Student: The target is an Invasion associated locus B family protein from Hyphomicrobiales, and the binder is a nanobody. Residues are numbered sequentially along each chain as shown, not by an antibody scheme.
Target sequence: MRTAPLHVLLFAASAAFATTAWAQQPKPATQPTKPAAAAPAKPAAAAPAAGSPMLLLESKDWKAITAAGQKGKICFALTEPQKMEPPTLNHGKVYFFLTTRPAESVRNEPMLQVGYTLKEGSKVVLDVDGRKFQMFTRGDSAWLDNNVEPAGLIDALKKGKKLTATGTSGRGNPTNYAFSIAGLSGALDAVAKECK
Starting binder sequence: EVQLVESGGGLVQPGGSLRLSCAASGFTSSSDIDSWVRQAPGKGLEWVSYIIQSIGIINYADSVKGRFTISRDNSKNTLYLQMNSLRAEDTASYYCARLQLSGDLKYVWGQGTLVTVSS

The predicted pose of the binder on its target:
């Protein structure tokens, strides 16, 4: 009897952010900004503007990023797929996220984001070495079903070798993504340290 | 290659409103981090606002909270900044910037649009 609307509403409610103090870190820095031509003279070399999202570390195939959220600091670990099937489709950019929002007691919340609209009412199935976890879909994103605990997925990922995600495009085509787990533990450690 | 083009700047009296637009061309992702950054005459860059639409994050600098609203229209690949209750200290060149999460985490910048708040 679990429905996608309730979980989507919970995630959507967290989108109503208010700004909070942004912890400014000297390392790692964001990428240099492009010099801009403007009527007043532009700065010579760009440094990251204070308050911008910041890379915590890059751990093999995973990145960890911190940012300010409405109720405090947030952190997320992310990776891109190593392989996308079928190779003949335009998948756009595909990411797997694990998001931590300490002020809201959310830790390592999984989300798949793809570059197309997923078929309405379809599920994404995550597979970690044969253990399966269902995700509900909305638009170009998927989240774990109500009855699936994130801790179970995280435990499987830490012990596993492979993560795949299988979804359905808006036209009904099956899609499959293979993600590396290499560097996951380093990214999760960085997130846990920064977002206690 | 992604290109960003700002528009909507101009001269406005204190208390007025403007809406800035940033049109993106090329491939874009709702997970990229879209920002407004401003530079007042003779000053450094100041972050104004950013949005990461895919994970529902919106944030504002304290100086603009309650007056400015960032939004994105994915169907038009356009980022907006609604600026209300403008003050003289909001006078600046306004730039949109995108941090692409794929690859080397590189910024793409627009060329800027000038906002002047003056009697």
């Amino acid at each position: 009897m679990r429905t996608a609307p309730l979980h989507v509403l919970l995630f959507a409610a967290s989108a109503a952010f208010a700004t909070t103090a942004w912890a400014q870190q000297p390392k790692p820095a964001t990428q240099p900004t492009k010099p801009a031509a403007a009527a007043p003279a532009k700065p010579a070399a760009a440094a990251p503007a204070a308050g911008s999202p910041m890379l915590l570390l890059e751990s093999k195939d995973w990145k960890a990023i911190t940012a300010a959220g409405q109720k405090g600091k947030i952190c997320f670990a992310l990776t891109e797929p190593q392989k996308m099937e079928p190779p003949t489709l335009n998948h756009g950019k595909v990411y797997f996220f694990l998001t931590t929002r300490p002020a809201e007691s959310v830790r390592n919340e999984p989300m798949l984001q793809v570059g197309y609209t997923l078929k309405e009412g379809s599920k994404v199935v995550l597979d970690v070495d044969g253990r399966k976890f269902q995700m509900f879909t909305r638009g170009d994103s998927a989240w774990l079903d109500n009855n699936v605990e994130p801790a179970g997925l995280i435990d499987a990922l830490k012990k596993g070798k492979k993560l795949t995600a299988t979804g359905t495009s808006g036209r009904g085509n099956p899609t499959n993504y293979a993600f590396s787990i290499a560097g996951l533990s380093g990214a999760l450690d960085a997130v846990a340290k920064e977002c206690k | 290659e992604v290109q960003l083009v700002e528009s909507g700047g101009g001269l406005v009296q204190p208390g007025g409103s403007l809406r800035l637009s940033c049109a993106a061309s090329g491939f874009t992702s709702s997970s990229d981090i879209d920002s407004w950054v401003r530079q007042a005459p003779g000053k450094g860059l100041e972050w104004v606002s950013y949005i990461i639409q895919s994970i529902g994050i919106i944030n504002y600098a304290d100086s603009v909270k309650g007056r400015f609203t960032i939004s994105r229209d994915n169907s038009k690949n356009t980022l907006y900044l609604q600026m209300n209750s403008l003050r003289a200290e909001d006078t600046a060149s306004y730039y949109c910037a995108r941090l692409q999460l794929s690859g080397d985490l590189k910024y793409v910048w627009g060329q800027g649009t000038l906002v002047t708040v003056s009697s």

Tutor: Keep in mind that the structures and the binding outcomes here all come from computation; none was measured.

Student: The first variant is D104N, in the binder's CDR3. D104 has no steady contact with the target. Does losing its charge matter?

Tutor: There is no real predicted change, so the working design stays as it is. N104 finds no steady target contact either, although the modelled pose shifts. A side chain that meets nothing probably has little to offer, charged or not.

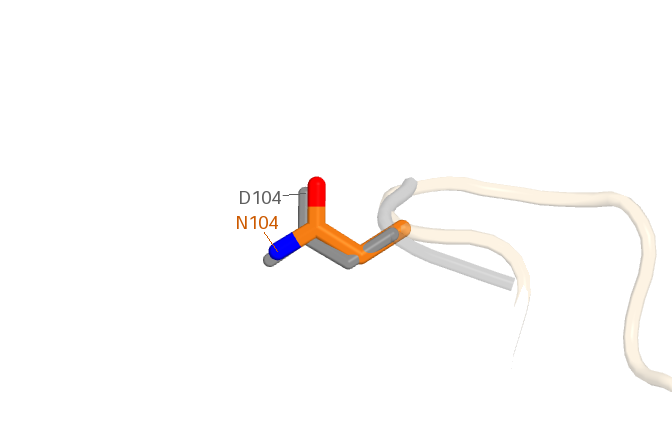
Close-up of D104N, with the old side chain gray and the new one orange; target residues would be blue, but none is close enough to be drawn. The close-ups each come from a single predicted structure, whose polar contacts are dashed; the discussion ignores those that don't recur across predictions.

Student: Next come two swaps together, S31D in CDR1 and S102L in CDR3. S31 lies against target Y95 and F97 and hydrogen-bonds to Q113. S102 hydrogen-bonds to target K93, and its backbone bonds to Y95.

Tutor: That is a predicted loss, and neither swap is kept. D31 holds on to Y95 but not F97 or Q113, while L102 rests on K93 and Y95 without the hydrogen bonds. Lost polar contacts at both positions may be the cause, but the pair can't be separated.

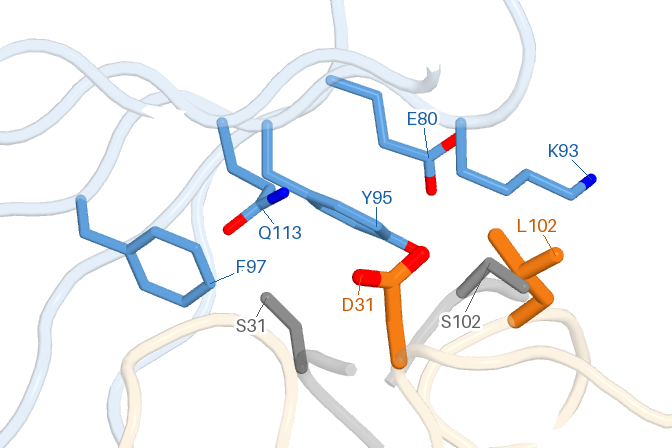
Close-up of S31D and S102L, with target residues K93, Y95, F97 and Q113 among those drawn.

Student: Now L101F with L105E, both in CDR3. L101 sits on target L78, Y95 and F97, with a backbone hydrogen bond to K63. L105 covers L55 and K63. Could a glutamate pair with that lysine?

Tutor: Not in this model: the variant is a predicted loss, and E105 has no steady target contact at all. F101 keeps everything L101 had and adds I65. The trouble may therefore lie more with E105, whose charge gives up the greasy contact with L55, but no variant tests it alone.

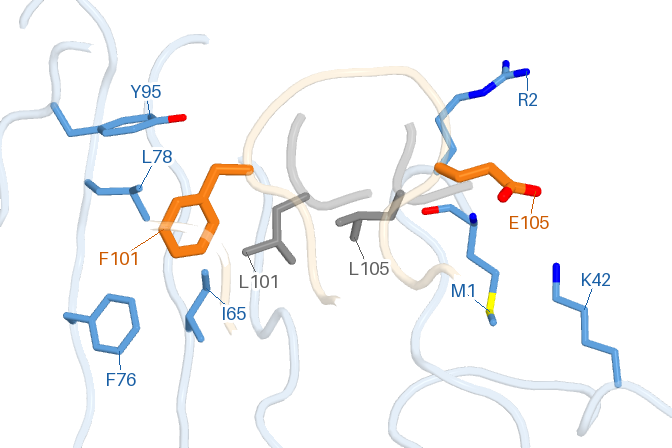
Close-up of L101F and L105E, with target residues I65, L78 and Y95 among those drawn.

Student: The next variant pairs F27L in CDR1 with Y107W in CDR3. F27 touches target G92 and K93, and Y107 only grazes S52.

Tutor: This one is a predicted gain, so L27 and W107 both enter the working design. L27 still meets K93 but drops G92, and W107 now lies against P48. A broad aromatic ring often suits a proline, which may help, though the credit can't be divided between the swaps.

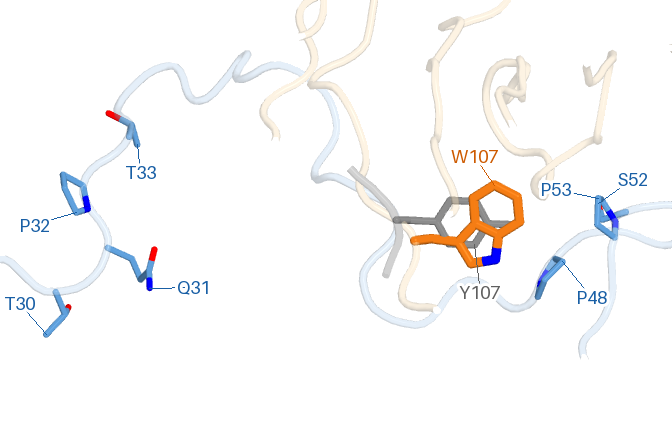
Close-up of Y107W, with target residues P48, S52 and P53 among those drawn.

Student: On that design, S29K in CDR1 comes with N59D in CDR2. S29 touches target K93 and hydrogen-bonds to Q113. N59 rests on A68.

Tutor: A large predicted loss, so both are dropped. K29 reaches G92, K93 and G115, while D59 has only faint contact with A68 and Q70. One plausible problem is that K29 sets a positive charge beside the target's own K93. D59 may contribute too.

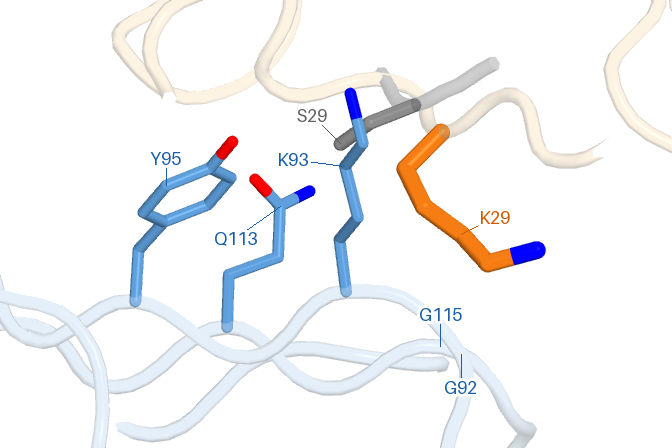
Close-up of S29K, with target residues G92, K93, Q113 and G115 among those drawn.

Student: Then S30G in CDR1 and S102V in CDR3. S30 hydrogen-bonds to target D140, while S102 touches Y95 and bonds to it through its backbone.

Tutor: Again the predicted loss is large, and the working design stands. G30 only skims Q113, and V102 touches E80 and Y95 without the backbone hydrogen bond. Glycine has no side chain with which to hold the target, a likely part of the story, but V102 changes at the same time.

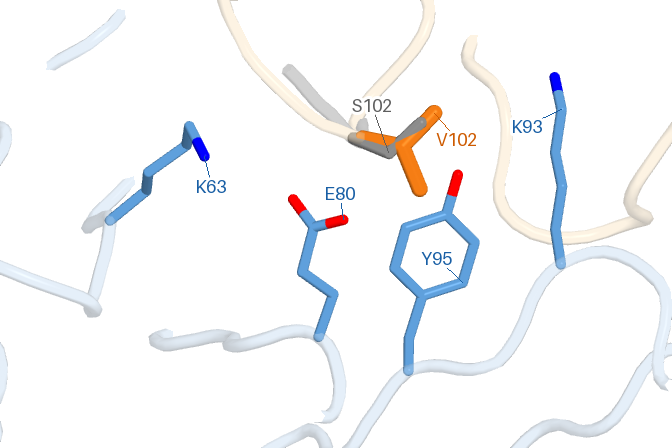
Close-up of S102V, with target residues K63, E80, K93 and Y95 drawn.

Student: What about Y50V in CDR2 with G103N in CDR3? Y50 lies against target S52, P53 and A67, and its side chain hydrogen-bonds to the backbone of G51 and A68. G103 offers a backbone hydrogen bond to K63.

Tutor: Another large predicted loss; neither swap is carried forward. V50 keeps only P53, and the backbone of N103 now bonds to E80 instead of K63. Valine is smaller than tyrosine and has no hydroxyl, so it can replace neither the reach nor the hydrogen bonds. N103's share is unknown.

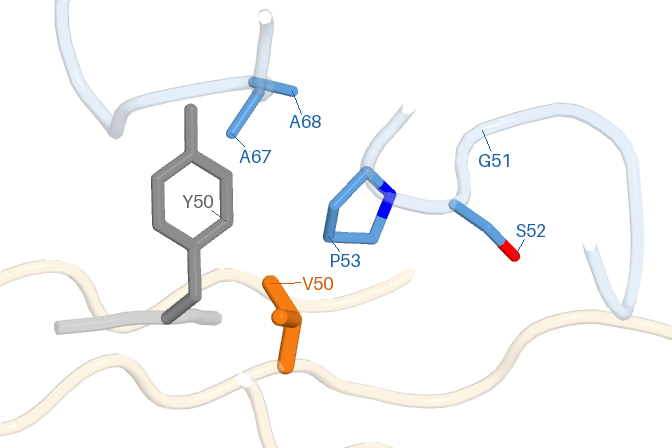
Close-up of Y50V, with target residues G51, S52, P53, A67 and A68 drawn.

Student: S54I in CDR2 and Q100W in CDR3 come next. S54 lightly touches target F97, M111, Q113 and W143, and Q100 just brushes K93. Wouldn't more greasy surface help?

Tutor: The result is a predicted loss, so the working design is unchanged. I54 does gain contact with F76, Y95 and F97, while W100 still only brushes K93. Meanwhile binder S30 loses its hydrogen bond to D140, and I55 loses both F97 and a backbone hydrogen bond to R101. Perhaps the bulkier side chains disturb their neighbors.

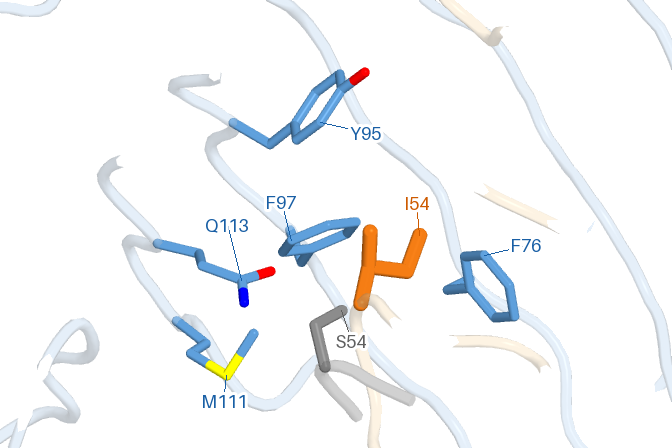
Close-up of S54I, with target residues F76, Y95, F97, M111 and Q113 drawn.

Student: Now T28W in CDR1 with S102F in CDR3. T28 has slight contact with target K93, and S102 has its Y95 contact and backbone hydrogen bond.

Tutor: It is a large predicted loss, and both are rejected. W28 finds no steady partner. F102 keeps the backbone bond to Y95 and touches E80 and K93, so the new contacts alone don't explain the drop. Large aromatic groups beside charged residues may simply fit poorly here.

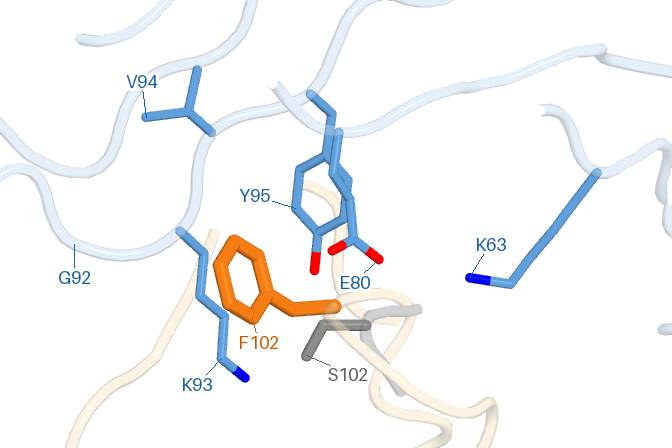
Close-up of S102F, with target residues E80, K93 and Y95 among those drawn.

Student: The next variant is a single swap, I52Q in CDR2. I52 rests on target F76. Doesn't a polar glutamine look wrong there?

Tutor: Yet it brings a predicted gain, and Q52 joins the working design. Q52 itself makes only light contact with F97. Around it, I57 picks up F76 and A67, and S30 adds a hydrogen bond to Q113. Those neighbors may account for the gain; Q52's own contacts don't. Because the swap was made alone, the gain does belong to it.

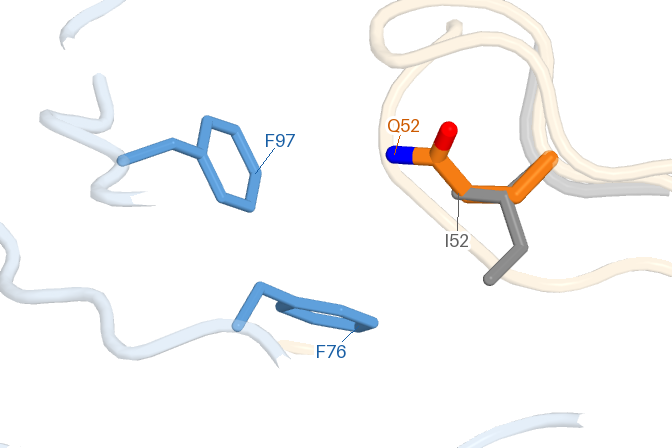
Close-up of I52Q, with target residues F76 and F97 drawn.

Student: With Q52 in place, L27F in CDR1 is paired with I55L in CDR2. L27 touches target K93. I55 covers F76, F97 and M111 and has its backbone hydrogen bond to R101.

Tutor: The prediction is level, so L27 and I55 stay. F27 regains G92 alongside K93, and L55 repeats every contact of I55. Both swaps trade one greasy side chain for another, which probably explains the small effect.

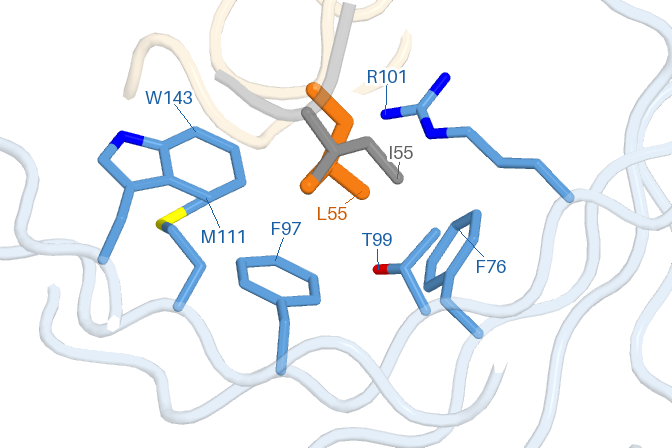
Close-up of I55L, with target residues F76, F97, R101 and M111 among those drawn.

Student: S31Y and S102V follow. S31 again has target Y95, F97 and the hydrogen bond to Q113, and S102 has Y95 with its backbone bond.

Tutor: A large predicted loss, so both serines remain. Y31 touches K93, Y95, F97 and Q113 but loses the hydrogen bond. V102 touches K93 and Y95 and keeps its backbone bond. More contact clearly isn't enough; the bulk of tyrosine may force the shift seen in the pose.

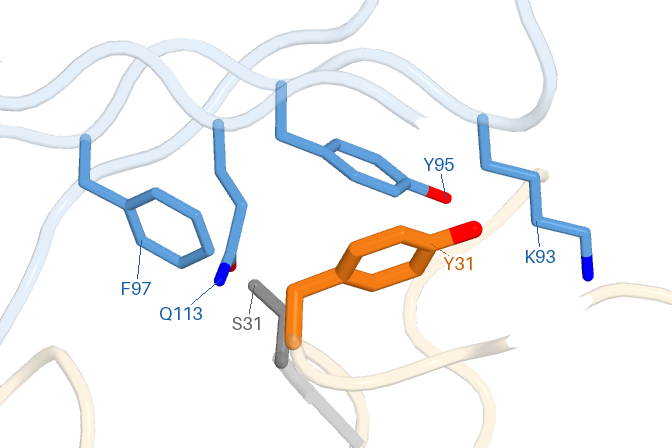
Close-up of S31Y, with target residues K93, Y95, F97 and Q113 drawn.

Student: Next is S30I in CDR1 with W107Y in CDR3. S30 hydrogen-bonds to target Q113 and D140, and W107 lies on P53.

Tutor: That is a predicted gain, and I30 and Y107 go into the working design. I30 gives up both hydrogen bonds and rests against Q113, while Y107 sits on P48. Binder S102 also gains contact with K93, although D32 loses a salt bridge to that lysine. The contacts don't say which swap helps, or why.

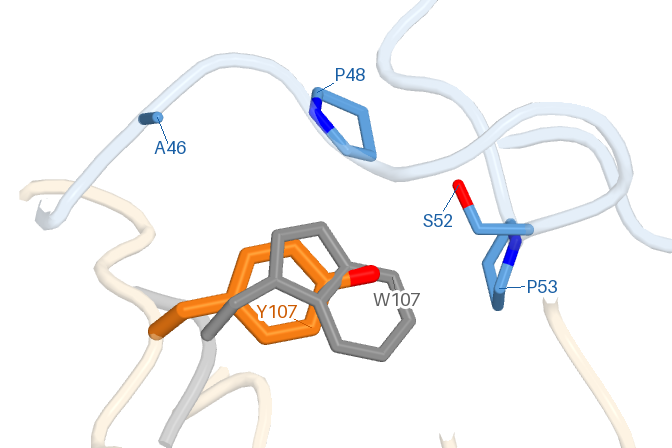
Close-up of W107Y, with target residues P48, S52 and P53 among those drawn.

Student: So would I30T, which could restore hydrogen bonds, help when joined by I33E? Both are in CDR1. I30 rests on target Q113, and I33 on P53.

Tutor: No, the predicted loss is large, and both isoleucines stay. T30 does bond to Q113 and D140, and E33 still touches P53, but binder W47, Y50 and S54 each lose a contact. A likely culprit is the charge on E33, placed against a nonpolar proline, though T30 can't be cleared.

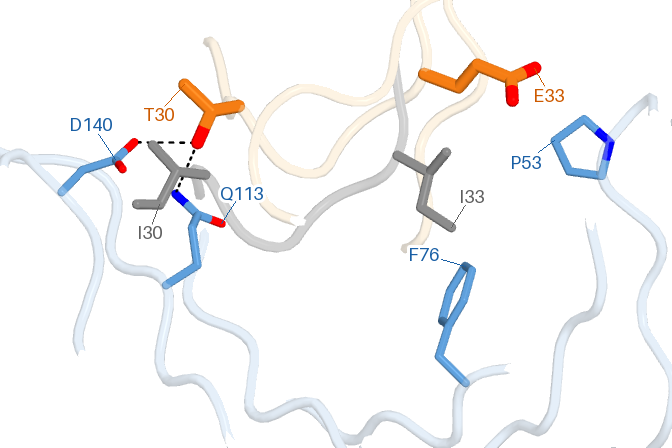
Close-up of I30T and I33E, with target residues P53, F76, Q113 and D140 drawn.

Student: Then S31E in CDR1 and I58S in CDR2. S31 lies on target Y95 and F97. I58 covers Q70 and shares a backbone-to-backbone hydrogen bond with it.

Tutor: Another large predicted loss, with nothing carried forward. E31 keeps Y95 but not F97, and S58 keeps a backbone bond to Q70 but loses the side-chain contact. A charged group suits the aromatic F97 poorly, and serine is too small to cover what isoleucine did. Either could be to blame.

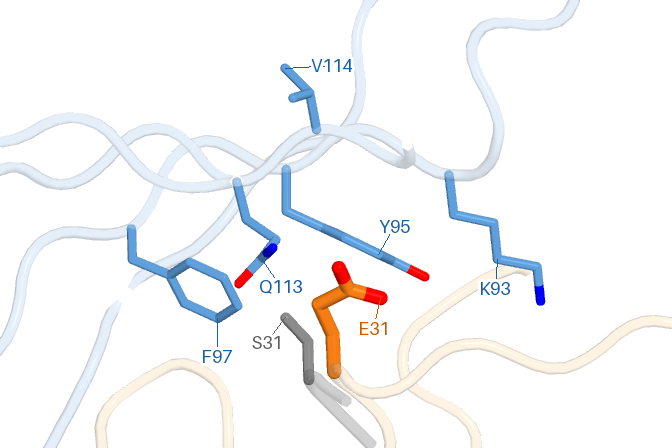
Close-up of S31E, with target residues K93, Y95, F97 and Q113 among those drawn.

Student: And Y50F with S54N, both in CDR2? Y50 touches target S52, P53 and A67, and its side chain hydrogen-bonds to the backbone of A68. S54 rests on Q113.

Tutor: The predicted loss is large here too, so Y50 and S54 stay. F50 still covers S52 and P53 and now touches A68, but without the hydrogen bond. N54 meets M111 and bonds to Q113 and S141. Phenylalanine lacks tyrosine's hydroxyl, a plausible reason for the drop, although N54 changed too.

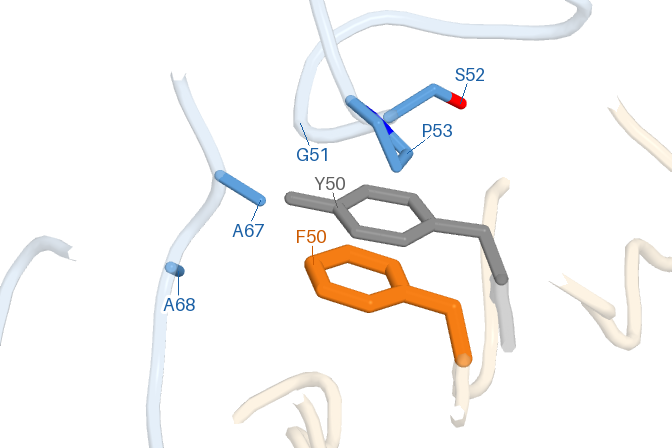
Close-up of Y50F, with target residues S52, P53, A67 and A68 among those drawn.

Student: Which design ends up best?

Tutor: The one carrying F27L, S30I and I52Q. Position 107 went from tyrosine to tryptophan and back. Against the starting design, the predicted gain is large.
Final binder sequence: EVQLVESGGGLVQPGGSLRLSCAASGLTSISDIDSWVRQAPGKGLEWVSYIQQSIGIINYADSVKGRFTISRDNSKNTLYLQMNSLRAEDTASYYCARLQLSGDLKYVWGQGTLVTVSS

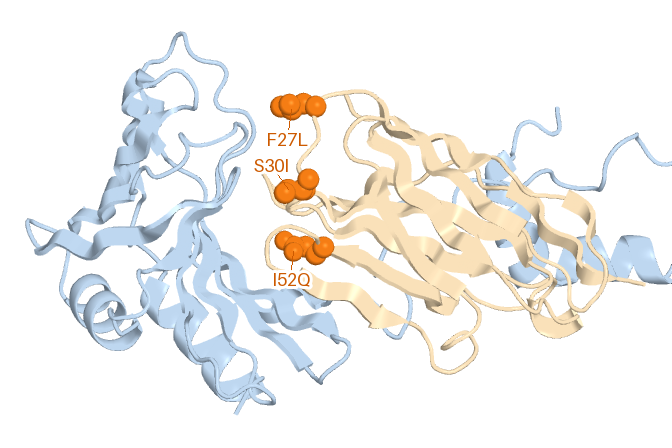
The whole final complex, with the target pale blue, the binder pale orange and the side chains that differ from the start as orange spheres.

Student: What, then, does this target want from a binder?

Tutor: The predictions favor tyrosine at binder position 50, with its ring against target S52, P53 and A67 and its hydroxyl available to the backbone of A68. Valine and phenylalanine there both came with large losses. They also favor small serines at 31 and 102, near K93, Y95 and F97: every larger or charged replacement tried came with a loss, always beside a second swap.

Greasy side chains look right at 33 on P53, at 55 on F76 and F97, at 58 on Q70, and at 101 and 105 around L55, I65 and L78. Glutamine at 52 is the clearest single improvement. Isoleucine at 30 came with a gain, but alongside another swap. Leucine or phenylalanine seems acceptable at 27, as does tyrosine or tryptophan at 107.

What to avoid, with doubt wherever swaps were paired: lysine at 29 beside the target's K93, glutamate at 33 or 105, and extra bulk at 54. Above all, don't just count contacts: several variants touched more of the target and were still predicted to bind worse.